# Antibody variants against an HI0074 family protein

The target is a bacterial nucleotidyltransferase substrate binding protein of the HI0074 family.

Target sequence: MLELTSLEKALSSLEQAIVRSQREPMDEEVRDSVIQRFEYSYELSWKMLKRQLEIDSPTPVSIDAMGFKEMIRESAERGLINNPESWFEYRRQRNMTSHAYNEAKAKQVYKTALVFIQDAKTLLQNLKQRNV

Starting antibody Fv, numbered sequentially along each chain: VH: QVQLVQSGAEVKKPGASVKVSCKAFGYTFTDYVIHWVRQAPGQGLEWVGWIIIVIAFTNYAQKFQGRVTMTRDTSISTAYMELSRLRSDDTAVYYCARSVTYRSPLEIWGQGTMVTVSS VL: DIQMTQSPSSVSASVGDRVTIACRASESEDSSVNWYQQRPGKAPQLLIYAASNLQSGVPSRFSGSGSGTDFTLTINSLQPEDFATYYCQQGDFHYYTFGGGTKLEIK

The two are predicted to dock like this:
Amino acid sequence: MLELTSLEKALSSLEQAIVRSQREPMDEEVRDSVIQRFEYSYELSWKMLKRQLEIDSPTPVSIDAMGFKEMIRESAERGLINNPESWFEYRRQRNMTSHAYNEAKAKQVYKTALVFIQDAKTLLQNLKQRNV
Amino acid sequence: QVQLVQSGAEVKKPGASVKVSCKAFGYTFTDYVIHWVRQAPGQGLEWVGWIIIVIAFTNYAQKFQGRVTMTRDTSISTAYMELSRLRSDDTAVYYCARSVTYRSPLEIWGQGTMVTVSS
Amino acid sequence: DIQMTQSPSSVSASVGDRVTIACRASESEDSSVNWYQQRPGKAPQLLIYAASNLQSGVPSRFSGSGSGTDFTLTINSLQPEDFATYYCQQGDFHYYTFGGGTKLEIK
């Protein structure tokens, strides 16, 4: 049985930060809070996705051995996510968060967070359906 | 002014617990991560764990798993670290420190709290 | 877990000297290295972030470089206030690791 409370809280906090950022578009602290919440929402989404694949697999050890891209493609084949290419981009943008002090990179990560939230909410819904 | 102010020194016996507080001033407490870092006398820095304030999500160094609990109270902008089953080698200065994300550096540090564990 | 090896563990130098401190990560990661200064009896302070960026208020005599597994901190023209202990650090979602420290002492 997969515990989803942390992912639910993370996505709610990200969504709230996005709303706040749209009201205060010039506030760099608010933008930074969106980037922070994207960073850990992505990480929790990834962890839950991996755990769900392990639950669904007759050989959980084979999931542990998968690389990132293979795991994302497997997740799409099983209907957990819709577009693997989007999830490849989300990882690239998460890796850029250590350089968020660069204005151009911060804006790029921020834009990605606005798209990510919808895919992440879809994943959460799919996970809930599989863990009734 | 942005700062972190920690609770005062503690003297404890082996087997007891200690709870250190870290009060944040001058910024939006829920927008940041709080780390706890300790330093035994004459030794280097040792990371204990972090807490993502907005969602109370924690991650602890392996050696502290099962003995440490990090919490916060957002109504008073205060983070806490509780360490249980204290041993003499837990004697250290315990710092709280703030980062923007869990991957970013520790930009603001508290003054430290000395915890002494002795018979 | 990532191990951070710092060298030397101590160095003795004079005011005006140039000092270089090395930090090596056991594995190459996407995250970069940060440097902290700690004066005796004080909390650490952030000095350099993401390998080479000076924190606000840090004198230009400090510089950082490196990538992959190998990073350095350089202090040009040492001043009396620079005699302290220096730590490198790296972190990600699952770990946060400091080097063992380098104590810089006046000769």
């Amino acid at each position: 049985m997969l515990e989803l409370t942390s992912l639910e809280k993370a996505l709610s906090s990200l969504e709230q930060a996005i709303v706040r950022s749209q009201r205060e578009p010039m506030d760099e602290e608010v933008r930074d809070s969106v980037i922070q919440r994207f960073e850990y929402s992505y990480e929790l989404s990834w962890k839950m996705l991996k755990r769900q694949l392990e639950i669904d697999s007759p050989t959980p050890v084979s999931i542990d051995a998968m690389g990132f891209k293979e795991m994302i493609r497997e997740s799409a084949e099983r209907g957990l996510i819709n577009n693997p290419e989007s999830w490849f981009e989300y990882r690239r943008q998460r890796n850029m968060t250590s350089h968020a002090y660069n204005e151009a990179k911060a804006k790029q990560v921020y834009k990605t967070a606005l798209v990510f939230i919808q895919d992440a909410k879809t994943l959460l819904q799919n996970l809930k359906q599989r863990n009734v | 002014q942005v700062q972190l102010v920690q609770s005062g020194a503690e003297v404890k016996k082996p087997g007891a617990s200690v709870k250190v507080s870290c009060k944040a001033f001058g910024y939006t407490f829920t927008d940041y991560v709080i780390h706890w870092v300790r330093q035994a006398p004459g030794q280097g820095l040792e990371w204990v764990g972090w807490i993502i304030i907005v969602i109370a999500f924690t991650n602890y160094a392996q050696k502290f798993q099962g003995r440490v609990t990090m919490t916060r109270d957002t109504s008073i902008s205060t983070a806490y670290m509780e360490l249980s089953r204290l041993r003499s080698d837990d004697t250290a200065v315990y710092y709280c420190a703030r980062s923007v994300t869990y991957r970013s550096p520790l930009e603001i540090w508290g003054q430290g709290t000395m915890v002494t564990v002795s018979s | 877990d990532i191990q951070m090896t710092q060298s030397p563990s101590s160095v003795s130098a004079s005011v005006g000297d140039r000092v270089t401190i090395a930090c090596r990560a056991s594995e190459s990661e996407d995250s970069s290295v940060n440097w902290y200064q700690q004066r005796p009896g004080k909390a650490p302070q952030l000095l350099i972030y993401a390998a080479s960026n000076l924190q606000s208020g840090v004198p230009s005599r400090f510089s950082g470089s490196g990538s992959g597994t190998d990073f350095t901190l350089t202090i040009n023209s040492l001043q009396p206030e620079d005699f302290a202990t220096y730590y490198c650090q790296q972190g990600d979602f699952h770990y946060y690791t400091f080097g063992g420290g380098t104590k810089l002492e006046i000769k």

All structures and binding effects here are predictions, and experiments might show otherwise.

## Heavy Y102N

Heavy Y102, in CDR-H3, lies against target E39 and Y40, with a backbone hydrogen bond to E39. Carrying Y102N, the binder is predicted to bind worse than the start, which remains the working design.

The mutant cannot be placed reliably on the target. Small, polar asparagine probably fails to cover the surface that the ring does.

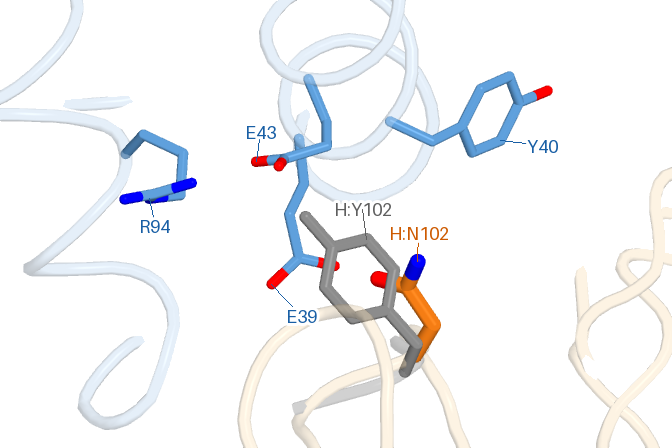
Heavy Y102N overlaid on the earlier pose, with the old side chain gray, the new one orange, and target E39, Y40, E43 and R94 blue. The close-ups each come from a single predicted structure, whose polar contacts are dashed; the discussion ignores those that don't recur across predictions.

## Heavy T101S

Next door, heavy T101 touches target Q36 and E39 and hydrogen-bonds to E39. Carrying T101S, the antibody is expected to be a far stronger binder, and it becomes the working design.

Serine keeps the hydrogen bond but sheds the packing, while light F93 gains contact with target L44. Losing threonine's methyl group may let the antibody settle more comfortably.

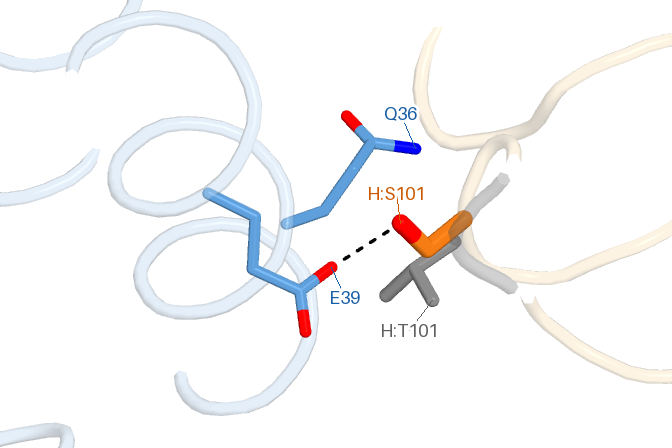
Heavy T101S beside target Q36 and E39.

## Heavy T28V and I55T

Heavy T28, in CDR-H1, only grazes target E29, while heavy I55, in CDR-H2, nestles against target K9, A10 and Y40. For the T28V and I55T mutant, the modelled interface binds far worse, so both changes are dropped.

No dependable pose emerges. Shorter, polar threonine may suit the isoleucine's patch poorly, though T28V could share the blame.

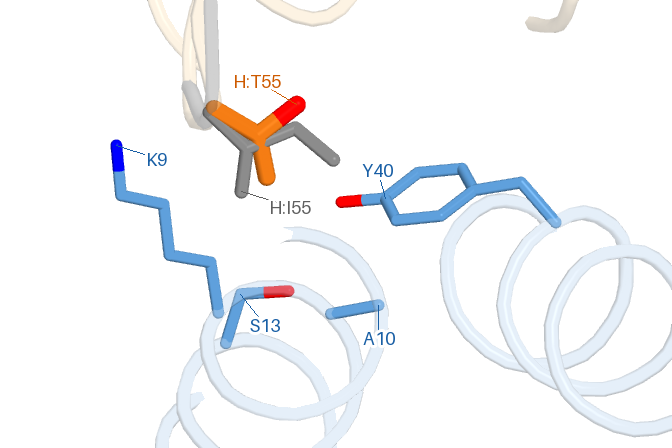
Heavy I55T overlaid on the earlier pose, near target K9, A10, S13 and Y40.

## Heavy V54T

Heavy V54, in CDR-H2, rests on target S13. In the V54T mutant, predicted binding is about as strong as in the working design, which keeps valine.

Threonine just brushes target S13, R37 and Y40. It resembles valine in size, and its hydroxyl apparently finds no useful partner.

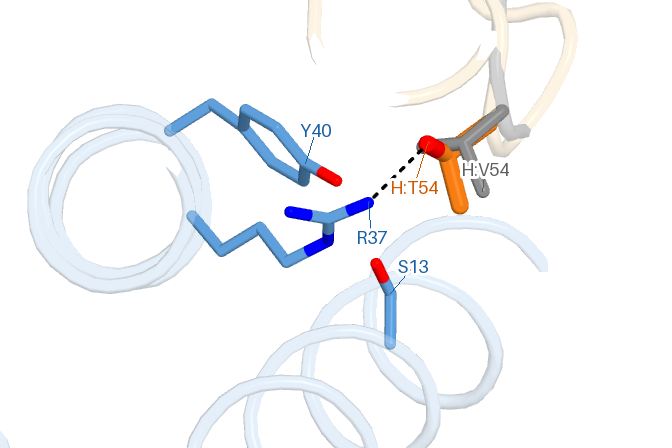
Heavy V54T with target S13, R37 and Y40.

## Heavy V100L, light D30S and F93S

Heavy V100, in CDR-H3, makes a backbone hydrogen bond to target Q36. Light D30, in CDR-L1, hydrogen-bonds to target N95, and light F93, in CDR-L3, leans on target E43 and L44. In the predictions, V100L, D30S and F93S together appear to compromise binding severely, and none is kept.

The pose is uncertain. Removing an aromatic ring and a carboxylate is plausibly costly, but the three effects cannot be separated.

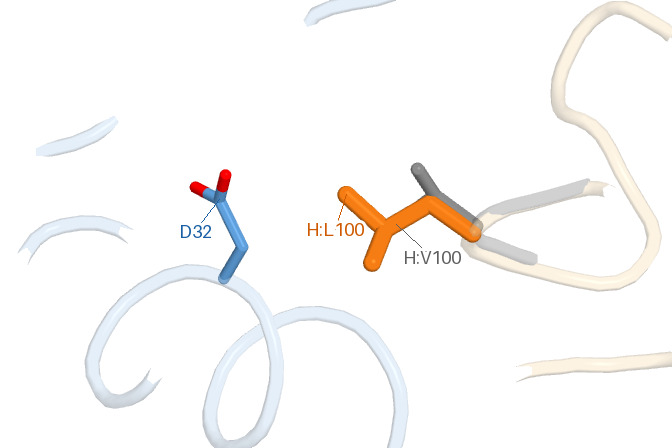
Heavy V100L overlaid on the earlier pose, near target D32.

## Heavy V100N, light S31D and D92S

Heavy V100 has its backbone bond to target Q36, light S31 skims target H99, and light D92 sits near the similarly negative target E43. Carrying V100N, S31D and D92S, the binder is computed to bind worse, so the working design stands.

The backbone bond survives and light S92 makes no lasting contact. Light D30 loses its hold on target N95, which may outweigh any relief from charge repulsion.

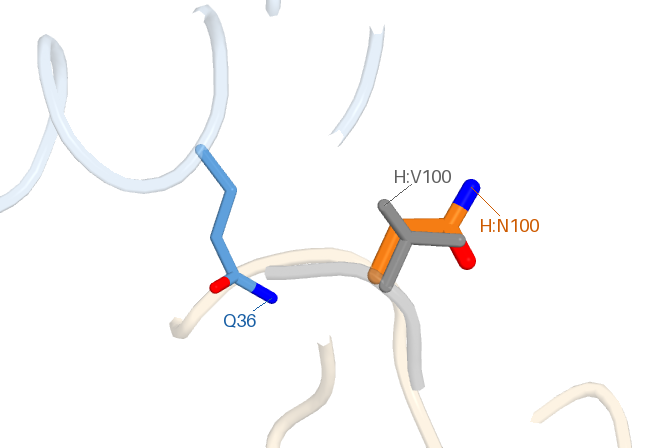
Heavy V100N beside target Q36.

## Heavy V54E

This change puts a negative charge where heavy V54 meets target S13. Carrying V54E, the antibody is probably a stronger binder, as modelled, and becomes the working design.

Glutamate hydrogen-bonds to target S13 and forms a salt bridge with target R37. Its reach and charge, both missing from threonine, likely explain the difference.

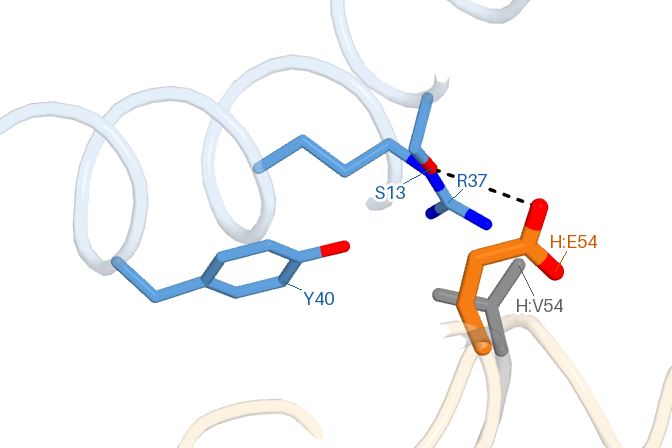
Heavy V54E with target S13, R37 and Y40.

## Heavy D31Y and I52F, light Y49L

Heavy D31, in CDR-H1, forms salt bridges with target R20 and R37. Heavy I52, in CDR-H2, touches target Y40, and light Y49, in the framework, has no steady contact. For this triple mutant, the predicted interface binds far worse, and it is set aside.

All three new side chains find contacts, including a hydrogen bond from heavy Y31 to target R20. However, both salt bridges vanish, and heavy I55 and F57 lose some packing. Extra contact seems a poor substitute for paired charges.

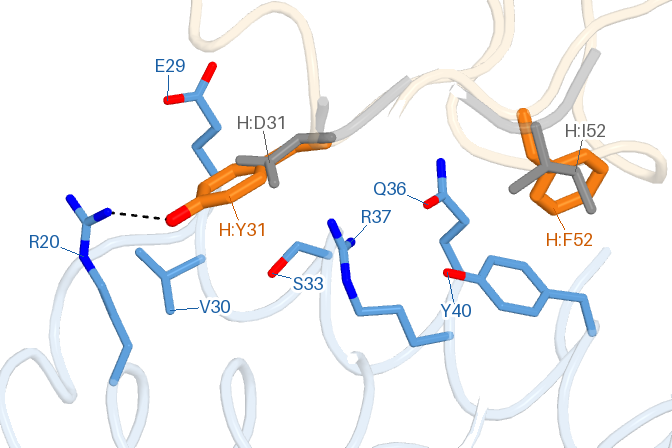
Heavy D31Y and I52F among target residues including R20, S33, Q36, R37 and Y40.

## Heavy D31R and R103E, light E29V

Heavy D31 pairs with target R20 and R37. Heavy R103, in CDR-H3, touches target E39 and hydrogen-bonds to the backbone of target R94, while light E29 has no stable partner. In the D31R, R103E and E29V mutant, computed binding is far weaker than in the working design, which is retained.

There is no trustworthy pose to inspect. The reversals would put positive charge near target arginines and negative charge near target E39, so repulsion is a likely cause.

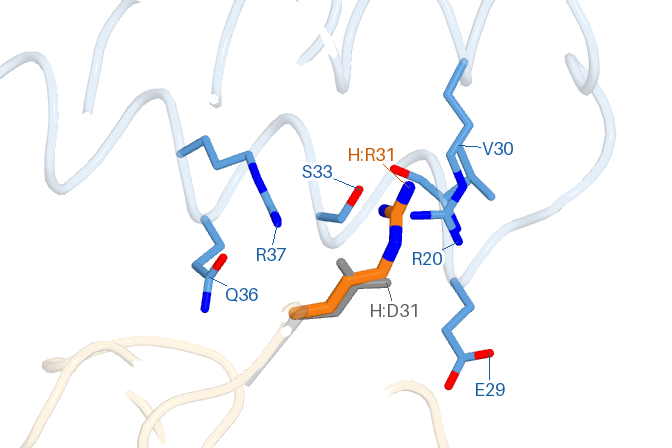
Heavy D31R overlaid on the earlier pose, near target residues including R20, S33 and R37.

## Light D30Q

Light D30 now has a salt bridge to target R94, contact with N95 and a backbone hydrogen bond to S98. As modelled, D30Q appears to compromise binding badly and is discarded.

Glutamine manages only a hydrogen bond to target N95, and heavy Y102 loses its bond to the backbone of target E39. The missing negative charge probably matters most.

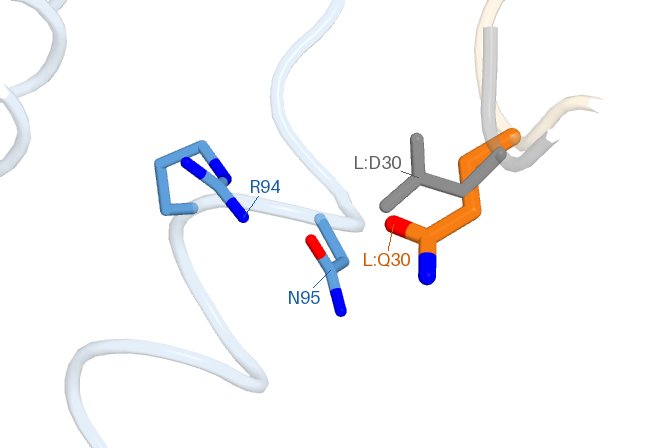
Light D30Q beside target R94 and N95.

## Heavy F57Y, light H94E

Heavy F57, in CDR-H2, lies on target S6 and L44, and light H94, in CDR-L3, hardly reaches target E43. Carrying F57Y and H94E, the binder is predicted to bind better, and both changes join the working design.

Tyrosine preserves the packing and hydrogen-bonds to target K47, while glutamate forms a salt bridge with the same lysine. Either or both could supply the gain.

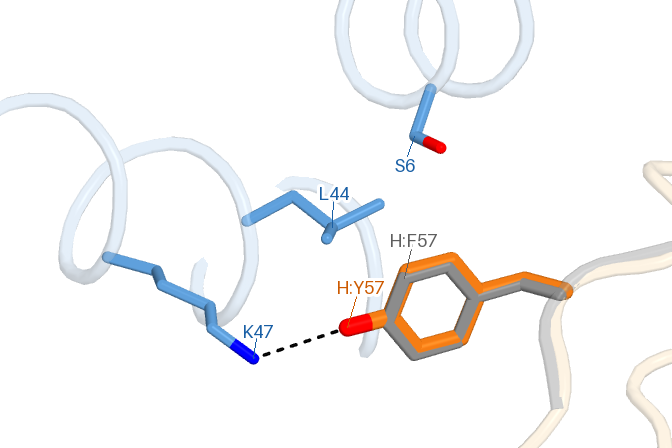
Heavy F57Y with target S6, L44 and K47.

## Heavy F29S, Y32V and Y102F

In CDR-H1, heavy F29 has no steady target contact and heavy Y32 hydrogen-bonds to target E29. Heavy Y102 now covers target E39, Y40 and E43, hydrogen-bonding to E43. Carrying all three changes, the antibody is expected to be a stronger binder and becomes the working design.

Heavy F102 keeps the ring's packing, V32 grazes target Q36, and S29 stays unengaged. Heavy D31 and E54 gain contacts while light D30 loses hydrogen bonds. These trades do not clearly explain the gain, but they suggest the hydroxyl at heavy 102 is dispensable.

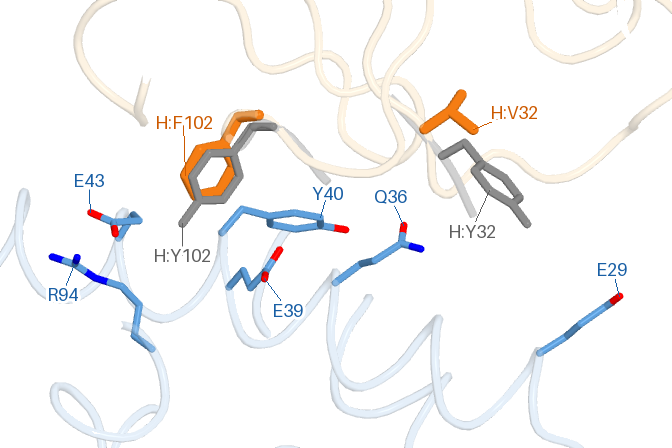
Heavy Y102F and Y32V with target residues including E29, Q36, E39, Y40 and E43.

## Heavy D31W

Heavy D31 now hydrogen-bonds to target S33 and forms a salt bridge with target R37. For the D31W mutant, the modelled interface binds far worse, so aspartate stays.

Tryptophan touches both residues but makes neither bond. This lone change is the clearest sign that the site prefers a small acid to bulk.

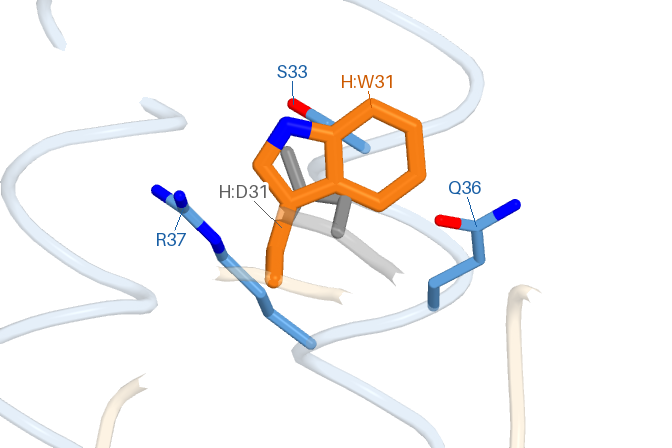
Heavy D31W beside target S33, Q36 and R37.

## Heavy I55L, light F93Y

Heavy I55 sits against target K9, A10 and Y40, and light F93 against target E43 and L44. In the I55L and F93Y mutant, predicted binding is far weaker, and neither change is adopted.

Leucine keeps the same partners, while tyrosine trades target L44 for packing and a hydrogen bond with target W46. Heavy E54 loses its salt bridge to target R37, suggesting that even conservative changes can shift the fit.

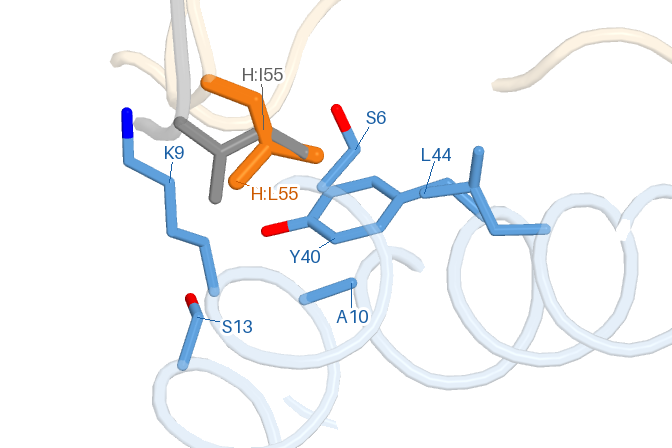
Heavy I55L among target residues including K9, A10 and Y40.

## The final design

The best design carries heavy F29S, Y32V, V54E, F57Y, T101S and Y102F, plus light H94E. It is predicted to bind far better than the start.

Final sequence: VH: QVQLVQSGAEVKKPGASVKVSCKAFGYTSTDVVIHWVRQAPGQGLEWVGWIIIEIAYTNYAQKFQGRVTMTRDTSISTAYMELSRLRSDDTAVYYCARSVSFRSPLEIWGQGTMVTVSS VL: DIQMTQSPSSVSASVGDRVTIACRASESEDSSVNWYQQRPGKAPQLLIYAASNLQSGVPSRFSGSGSGTDFTLTINSLQPEDFATYYCQQGDFEYYTFGGGTKLEIK

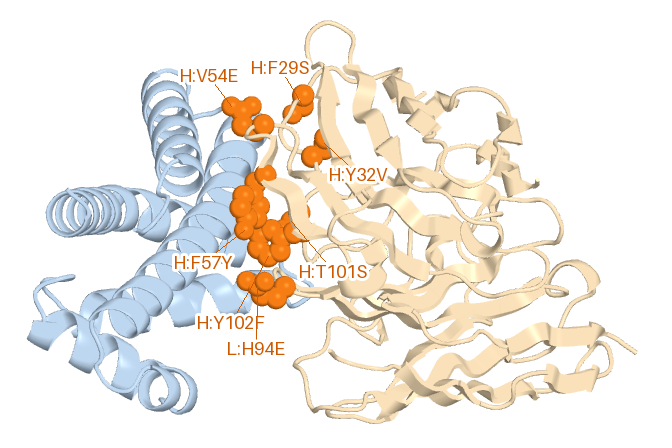
The final complex, with the target pale blue, the binder pale orange and side chains that differ from the start as orange spheres.

## What this target wants

The predictions favor acids facing the target's positive residues: heavy D31 and E54 at R37, and light E94, alongside heavy Y57, at K47. They also prefer aspartate to glutamine at light 30, although its contacts vary between designs.

Around target Y40 and L44, they favor hydrophobic packing from heavy I52 and I55 and from rings at heavy 57, heavy 102 and light 93. Small heavy S101 supplies a hydroxyl to target E39, and heavy R103 pairs with target E43.

The predictions argue against bulk at heavy 31 and a small polar residue at heavy 102. Charge reversals at heavy 31 and 103, and replacements for heavy I55 or light F93, also look risky, though that evidence comes only from combined changes.